Antibody variants against ubiquitin-like protein 5

A tyrosine, flanked in sequence by an aspartate and a glutamate, marks the site on ubiquitin-like protein 5 where this antibody Fv was modelled.

The target sequence: MIEVVCNDRLGKKVRVKCNQEDTIGDLKKLIAAQTGTRWEKIVLKKWYTIFKNHVSLGDYEIHDGMNLELYYL

The starting design: VH: QVQLVQSGAEVKKPGASVKVSCKASGYTPDFTINHWVRQAPGQGLEWMGRIIIYDGNTKYAPRLQDRVTMTRDTSTSTVYMELSSLRSEDTAVYYCARFDPELGLLYWGQGTTVTVSS VL: DVVMTQSPLSLPVTLGQPASISCKSSQSLDDSKGNRYLHWFQQRPGQSPRRLIYKVSNRDSGVPDRFSGSGSGTDFTLKISRVEAEDVGVYYCMQRLQGLGTFGQGTRLEIK

Computed backbone of the complex, before any changes:
């Protein structure tokens, strides 16, 4: 169990508890449930990297407390 | 095709430090994770640690944590592993391995021989 | 510290015969969703290592289907259904639980 902090362009933080075995797509679905948006509208990135839906959090080495950038399409 | 090229062989005295480089050539994705693995002569593999290239976050093997430092230079697609306070048991081939999680592929460098002798 | 113990350490095999390599961990490698962070590597003589199998049973790209992995908890097995000459080398299991890595001591496969 880890907590990821997703920051949107307005400085709003979405804190999500998840597991290393979850995919980025799974994380987007958790964010969507928490924010009331559609998961398909969510883009997660860090610096120049746009995270791909099929890749696990563990494969990206996403760690507890990591900040991700959150965008809505 | 991605190719990892490591710096050349080194001969060091006990107590010195060594810094090995690993540079990617060809196409590389923006997000990759670089591991270092070493192998003493006639011995098995030892994982040393890894660095996440996009933010520089590191995780080191506990046995080496006090002596190893990994850094990266994103402008040259190069990672570095520095090992300090060298001892004779640090004599090994040092491999870099770069994991691309998007493609699920693991690329290996050719290895760098470090010899620690008095 | 997770200790990885391989057996046998030396494995002479006749061409075309099966081979089996055991790997035991000092603690369970299962996560809360049943994923298992055990991988297998091959190092041919004079070469860099290559990954064969990830997460117990998933073959990497280009790995022949004669290689298979199985196991759970603390006990894991790599099998080669029919050993070929190019399979000579040293095989390592590796755990990556909690993001740390530990290799087994290696199993040297030789053709007798």
């Amino acid at each position: 169990m880890i907590e990821v902090v997703c920051n949107d362009r307005l400085g709003k933080k979405v804190r999500v508890k998840c597991n290393q075995e979850d995919t980025i797509g799974d994380l987007k679905k958790l964010i969507a449930a928490q924010t009331g948006t559609r998961w398909e509208k969510i883009v997660l990135k860090k610096w120049y990297t746009i995270f791909k839906n099929h890749v696990s959090l563990g494969d990206y080495e996403i760690h507890d407390g990591m900040n991700l950038e959150l965008y809505y399409l | 095709q991605v190719q990892l090229v490591q710096s050349g062989a080194e001969v060091k005295k006990p107590g010195a430090s060594v810094k090995v480089s690993c540079k990617a050539s060809g196409y590389t994705p923006d997000f990759t994770i670089n591991h270092w693995v070493r192998q003493a002569p006639g011995q098995g593999l030892e994982w040393m640690g890894r660095i996440i290239i996009y933010d520089g976050n590191t995780k080191y093997a506990p046995r080496l944590q006090d002596r190893v430092t990994m850094t990266r230079d994103t402008s040259t697609s190069t990672v570095y592993m520095e090992l300090s306070s060298l001892r004779s048991e640090d004599t090994a081939v040092y491999y870099c391995a770069r994991f691309d999680p998007e493609l699920g592929l693991l690329y290996w460098g050719q290895g760098t021989t470090v010899t620690v002798s008095s | 510290d997770v200790v990885m113990t391989q057996s046998p350490l030396s494995l002479p095999v006749t061409l075309g015969q099966p081979a089996s390599i055991s790997c035991k961990s000092s603690q369970s490698l299962d996560d809360s969703k049943g994923n298992r962070y055990l991988h297998w590597f091959q190092q041919r003589p004079g070469q860099s290592p290559r990954r064969l199998i990830y997460k117990v049973s998933n073959r990497d790209s280009g790995v022949p289907d004669r290689f298979s992995g199985s196991g759970s908890g603390t006990d894991f097995t790599l099998k080669i259904s029919r050993v070929e000459a190019e399979d000579v080398g040293v095989y390592y299991c590796m755990q990556r639980l909690q993001g740390l890595g530990t290799f087994g001591q290696g199993t040297r496969l030789e053709i007798k």

All structures here were computed, and each change in binding reflects how a structure prediction model rated that variant's interface, with nothing measured. Antibody residues are labelled HC (heavy chain) or LC (light chain) and numbered sequentially along each chain; unlabelled residues belong to the target. Each variant was built on, and compared with, the best design so far, called the incumbent.

1. LC D31Q, in CDR-L1, gave a better predicted binder and became the incumbent. The aspartate had sat near the like charge of the target's Glu21, whereas neutral glutamine rested against that residue, probably relieving repulsion. LC Ser32 also gained a backbone hydrogen bond to Glu21, while HC Glu102 traded its salt bridge with Lys52 for contact with Tyr60.

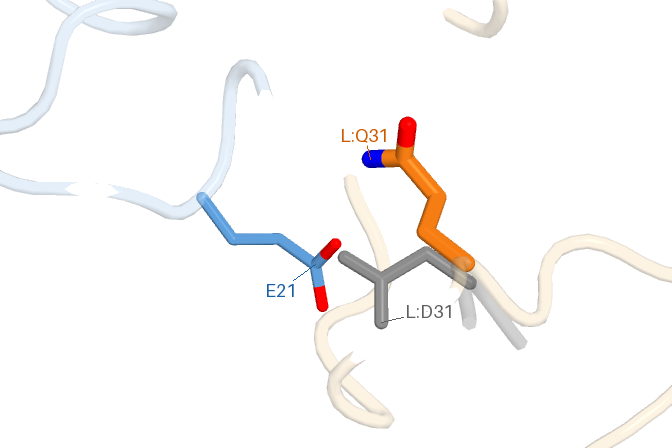
LC D31Q beside Glu21, with the old side chain in gray, the new one in orange and the target in blue. Each close-up shows one of several predicted models, with close polar atoms joined by dashes; a bond that most other predictions lack is treated as absent in the text.

2. HC P101G, in CDR-H3, was predicted to be severely damaging. Proline had lain against Asp59 and Tyr60, and with glycine the antibody could not be placed reliably. The ring may supply both a contact surface and loop stiffness that glycine lacks.

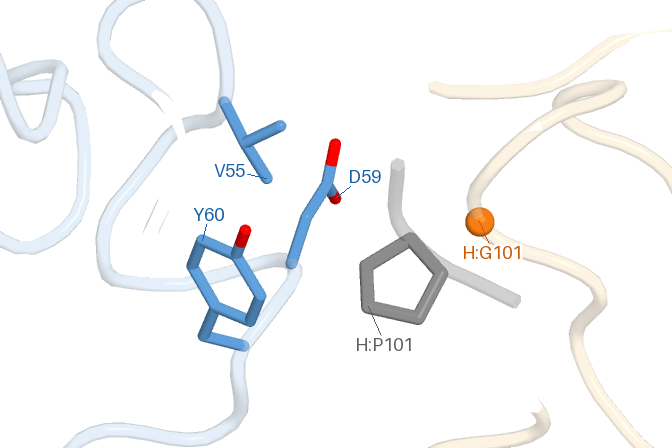
HC P101G, laid onto the earlier design's pose, with target Val55, Asp59 and Tyr60.

3. HC R50N, in CDR-H2, left predicted binding about the same, and the incumbent stayed. Arginine's salt bridge with Glu61 gave way to a hydrogen bond from asparagine, suggesting that a neutral polar partner could serve here. Nearby, HC Asp55 reached Trp47 and HC Ile33 lost touch with Tyr60.

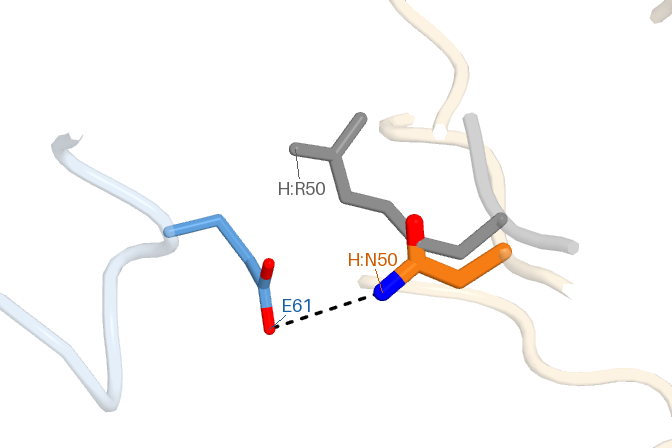
HC R50N with target Glu61.

4. Combining HC I33H, HC F99K and LC N35D produced a far poorer predicted binder. In the incumbent, HC Ile33 touched Tyr60 and Glu61, HC Phe99 touched Asp59, and LC Asn35 made a backbone hydrogen bond to Glu21. The variant had no dependable modelled complex. Lost hydrophobic packing or a new acid near Glu21 could have contributed, but the effects could not be separated.

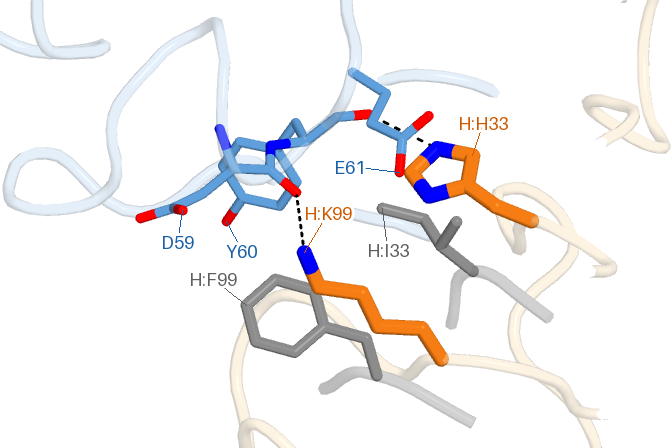
HC I33H and HC F99K with target Asp59, Tyr60 and Glu61.

5. LC R36F, in CDR-L1, was predicted to be advantageous and was carried forward. Neither arginine nor phenylalanine made a consistent target contact in this comparison, so the contacts did not explain the gain.

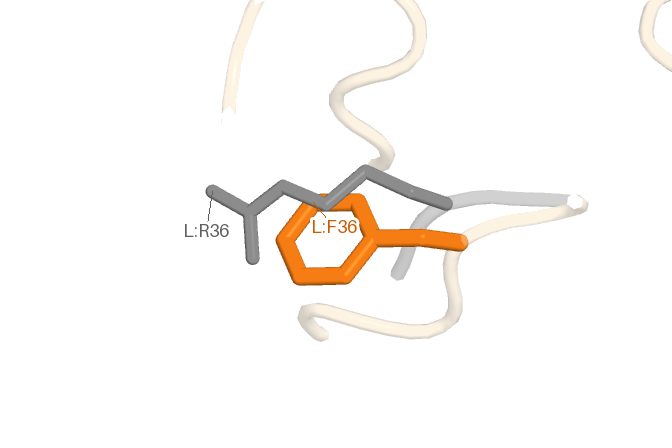
LC R36F, with no target residue close enough to draw.

6. HC Y54I, in CDR-H2, was predicted to be tolerated, without displacing the incumbent. Tyrosine had leaned on Lys46 and Trp47, and isoleucine kept only Trp47. The hydrogen bond from HC Glu102 to Tyr60 and some CDR-L1 contacts with Glu21 also disappeared. A smaller hydrophobic side chain nevertheless seemed adequate.

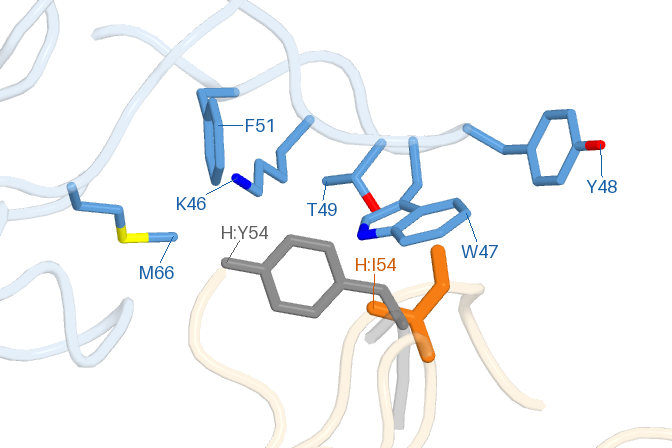
HC Y54I with target Lys46, Trp47, Tyr48, Thr49, Phe51 and Met66.

7. With LC K55D, in CDR-L2, predicted binding was much weaker. Lysine had formed a salt bridge with Asp59, while aspartate found no lasting partner, and LC Ser32 lost its hydrogen bond to Glu21. The reversal probably replaced attraction to this acidic surface with repulsion.

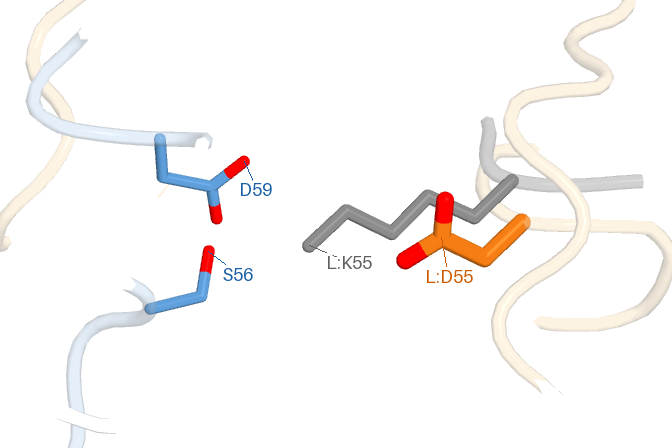
LC K55D with target Ser56 and Asp59.

8. HC F31S, in CDR-H1, made predicted binding stronger and joined the incumbent. Phenylalanine had contacted Thr49 and Tyr60. Serine kept only Tyr60, but HC Tyr54 now settled against Thr49, Phe51 and Met66. Removing a bulky ring may have let the neighbouring loop reach this largely hydrophobic patch.

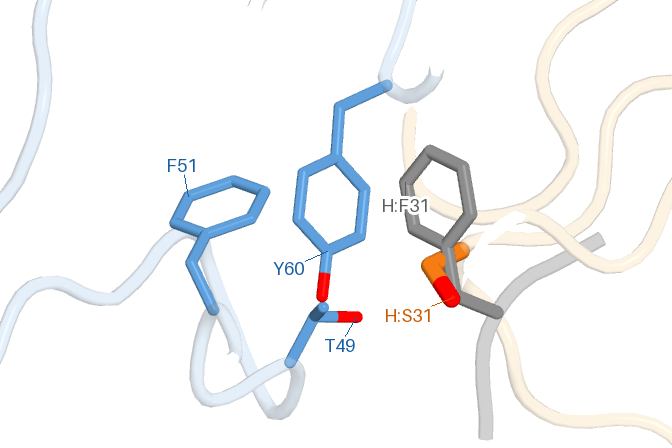
HC F31S with target Thr49, Phe51 and Tyr60.

9. HC Y54P yielded a poorer predicted binder. Tyrosine had covered Lys46, Thr49, Phe51 and Met66, whereas proline met only Trp47. HC Ser31 picked up Thr49 and HC Asp55 picked up Trp47, while HC Glu102 lost its hydrogen bond to Tyr60. Proline was probably too short, or too restrictive for the backbone, to fill the patch.

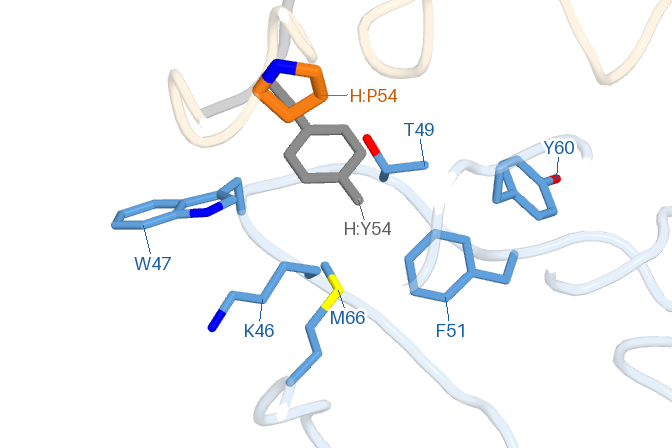
HC Y54P with target Lys46, Trp47, Thr49, Phe51, Tyr60 and Met66.

10. Together, HC Y54F, HC E102L and LC R96Y were predicted to be highly damaging. Phenylalanine kept the old tyrosine's contacts except Thr49. Leucine still touched Lys52 and held the backbone hydrogen bond to His54, but lost glutamate's packing and hydrogen bond with Tyr60. In CDR-L3, tyrosine replaced a salt bridge to Glu61 with a hydrogen bond and packing. This variant alone could not show which change mattered.

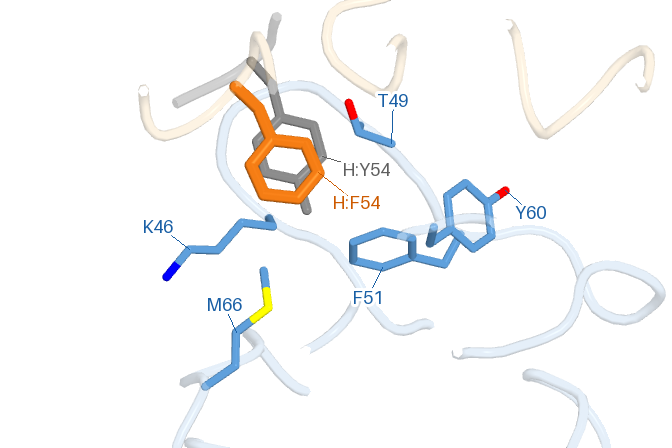
HC Y54F with target Lys46, Thr49, Phe51, Tyr60 and Met66.

11. LC R96Y by itself left predicted binding essentially unchanged and was not kept. Tyrosine again lay against Glu61 and hydrogen-bonded to it, apparently compensating for the salt bridge. HC Ile52 lost contact with Glu61, and HC Glu102 its hydrogen bond to Tyr60, at no evident cost. The previous drop therefore probably involved the HC mutations.

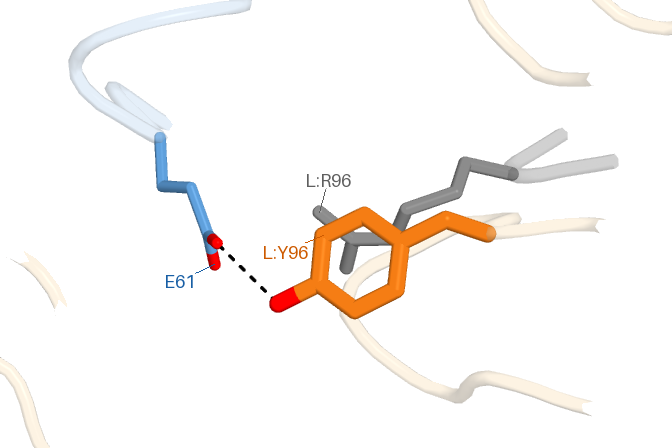
LC R96Y with target Glu61.

12. HC E102Y, in CDR-H3, made a much poorer predicted binder. Glutamate had fitted against Lys52 and Tyr60, with a hydrogen bond to Tyr60 and a backbone one to His54. With tyrosine, no trustworthy arrangement emerged. The space may suit a slender polar side chain better than a bulky ring, and a need for polarity would also fit the earlier leucine variant.

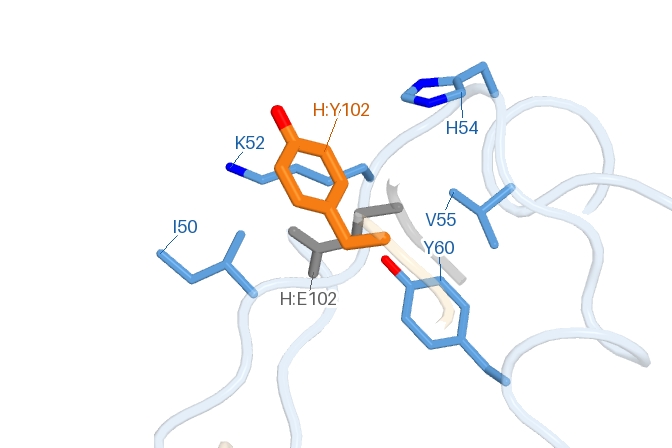
HC E102Y with target Ile50, Lys52, His54, Val55 and Tyr60.

13. LC F36S was predicted to be tolerated, and the incumbent retained phenylalanine. By now the ring touched Glu21. Serine did not, though LC Lys33 gained a backbone hydrogen bond to that residue. Since serine did about as well, the earlier gain here may have come from removing arginine.

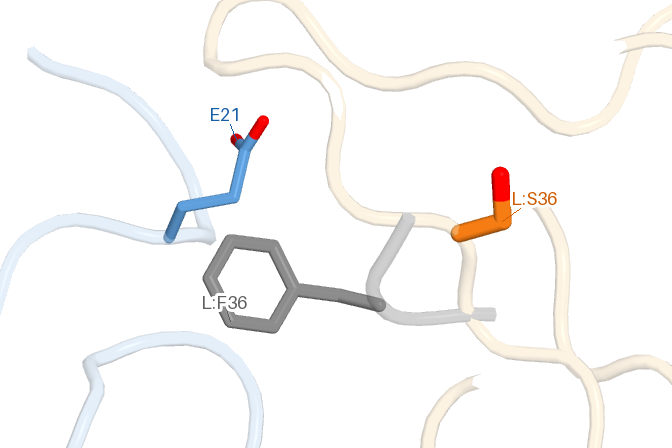
LC F36S with target Glu21.

14. With HC I33L, LC Y37D and LC R96K, predicted binding was far weaker. Leucine kept Glu61 but lost Tyr60, and lysine preserved the salt bridge to Glu61. LC Tyr37 had only grazed Gln20 and Glu21, and aspartate made no stable contact. Other contacts with Glu21, Tyr60 and Glu61 fell away too. An added acid near Glu21 was a plausible cause, but none of these mutations was tested alone.

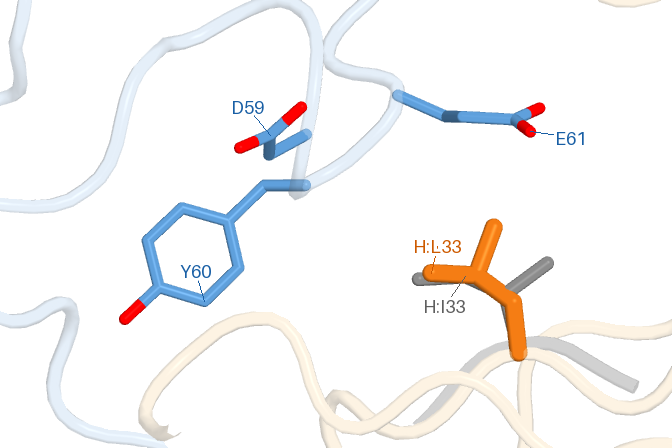
HC I33L with target Asp59, Tyr60 and Glu61.

15. HC F99Y, in CDR-H3, was about as good a predicted binder as the incumbent, which stood. Both rings rested on Asp59, and the added hydroxyl found no new target partner.

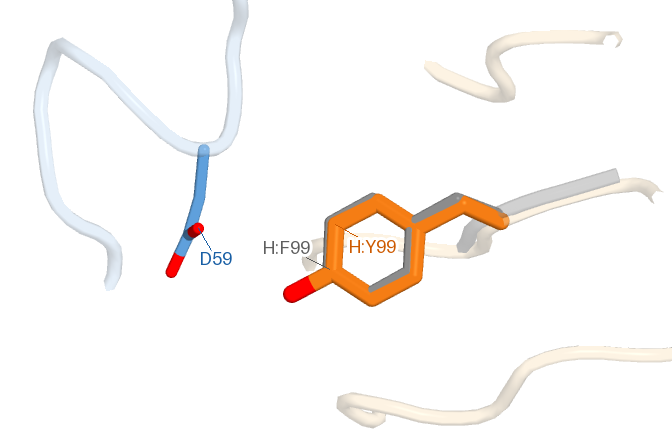
HC F99Y with target Asp59.

16. The combination of HC Y54I, HC G104Q and LC Q31S was predicted to be advantageous and was adopted. Isoleucine held Lys46, Thr49 and Phe51 but gave up Met66, and serine maintained contact with Glu21. Where glycine had no regular partner, HC Gln104 hydrogen-bonded to Asp59. HC Asp55 and HC Asn57 also engaged His63, and LC Tyr37 gained a hydrogen bond to Glu21. The added polar contacts may explain the gain, although no single mutation could be credited.

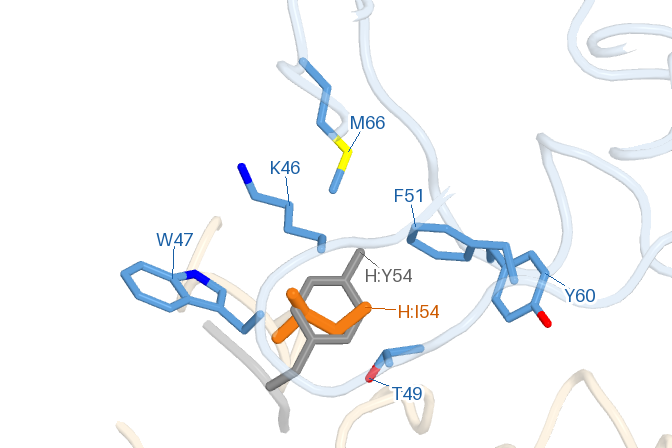
HC Y54I with target Lys46, Trp47, Thr49, Phe51, Tyr60 and Met66.

Variant 16 was the best overall, a far better predicted binder than the start, with a confidently modelled interface. Relative to the start, it carried HC F31S, HC Y54I, HC G104Q, LC D31S and LC R36F.

Its sequence: VH: QVQLVQSGAEVKKPGASVKVSCKASGYTPDSTINHWVRQAPGQGLEWMGRIIIIDGNTKYAPRLQDRVTMTRDTSTSTVYMELSSLRSEDTAVYYCARFDPELQLLYWGQGTTVTVSS VL: DVVMTQSPLSLPVTLGQPASISCKSSQSLDSSKGNFYLHWFQQRPGQSPRRLIYKVSNRDSGVPDRFSGSGSGTDFTLKISRVEAEDVGVYYCMQRLQGLGTFGQGTRLEIK

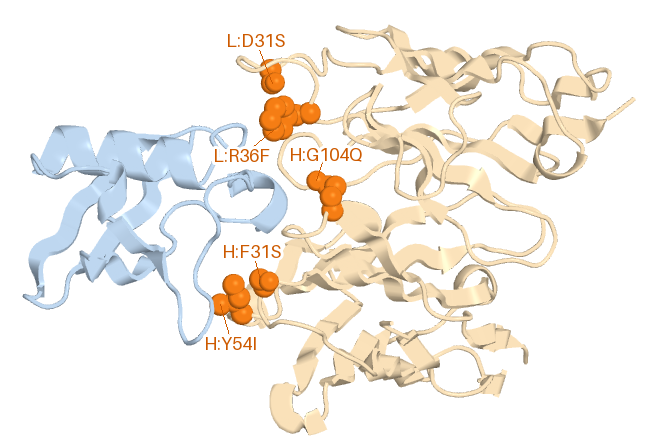
The whole final complex, with the target in pale blue, the antibody in pale orange and side chains that differ from the start as orange spheres.

The predictions favored a close fit around the target's Asp59, Tyr60 and Glu61, supplied by HC Ile33, HC Pro101, HC Glu102 and an aromatic ring at HC 99. The target's acids were best met by basic or neutral polar partners: LC Lys55 and possibly HC Gln104 for Asp59, arginine or a neutral hydrogen-bond donor at HC 50 and LC 96 for Glu61 (swapped only one at a time), and glutamine or serine at LC 31 for Glu21. The patch around Phe51 suited tyrosine or isoleucine at HC 54, with a small residue at HC 31.

The predictions argued against aspartate at LC 31 or LC 55, arginine at LC 36, proline at HC 54, glycine at HC 101 and tyrosine at HC 102. New acids elsewhere in CDR-L1 and replacements for HC Ile33 also looked risky, though that evidence came only from combined mutations.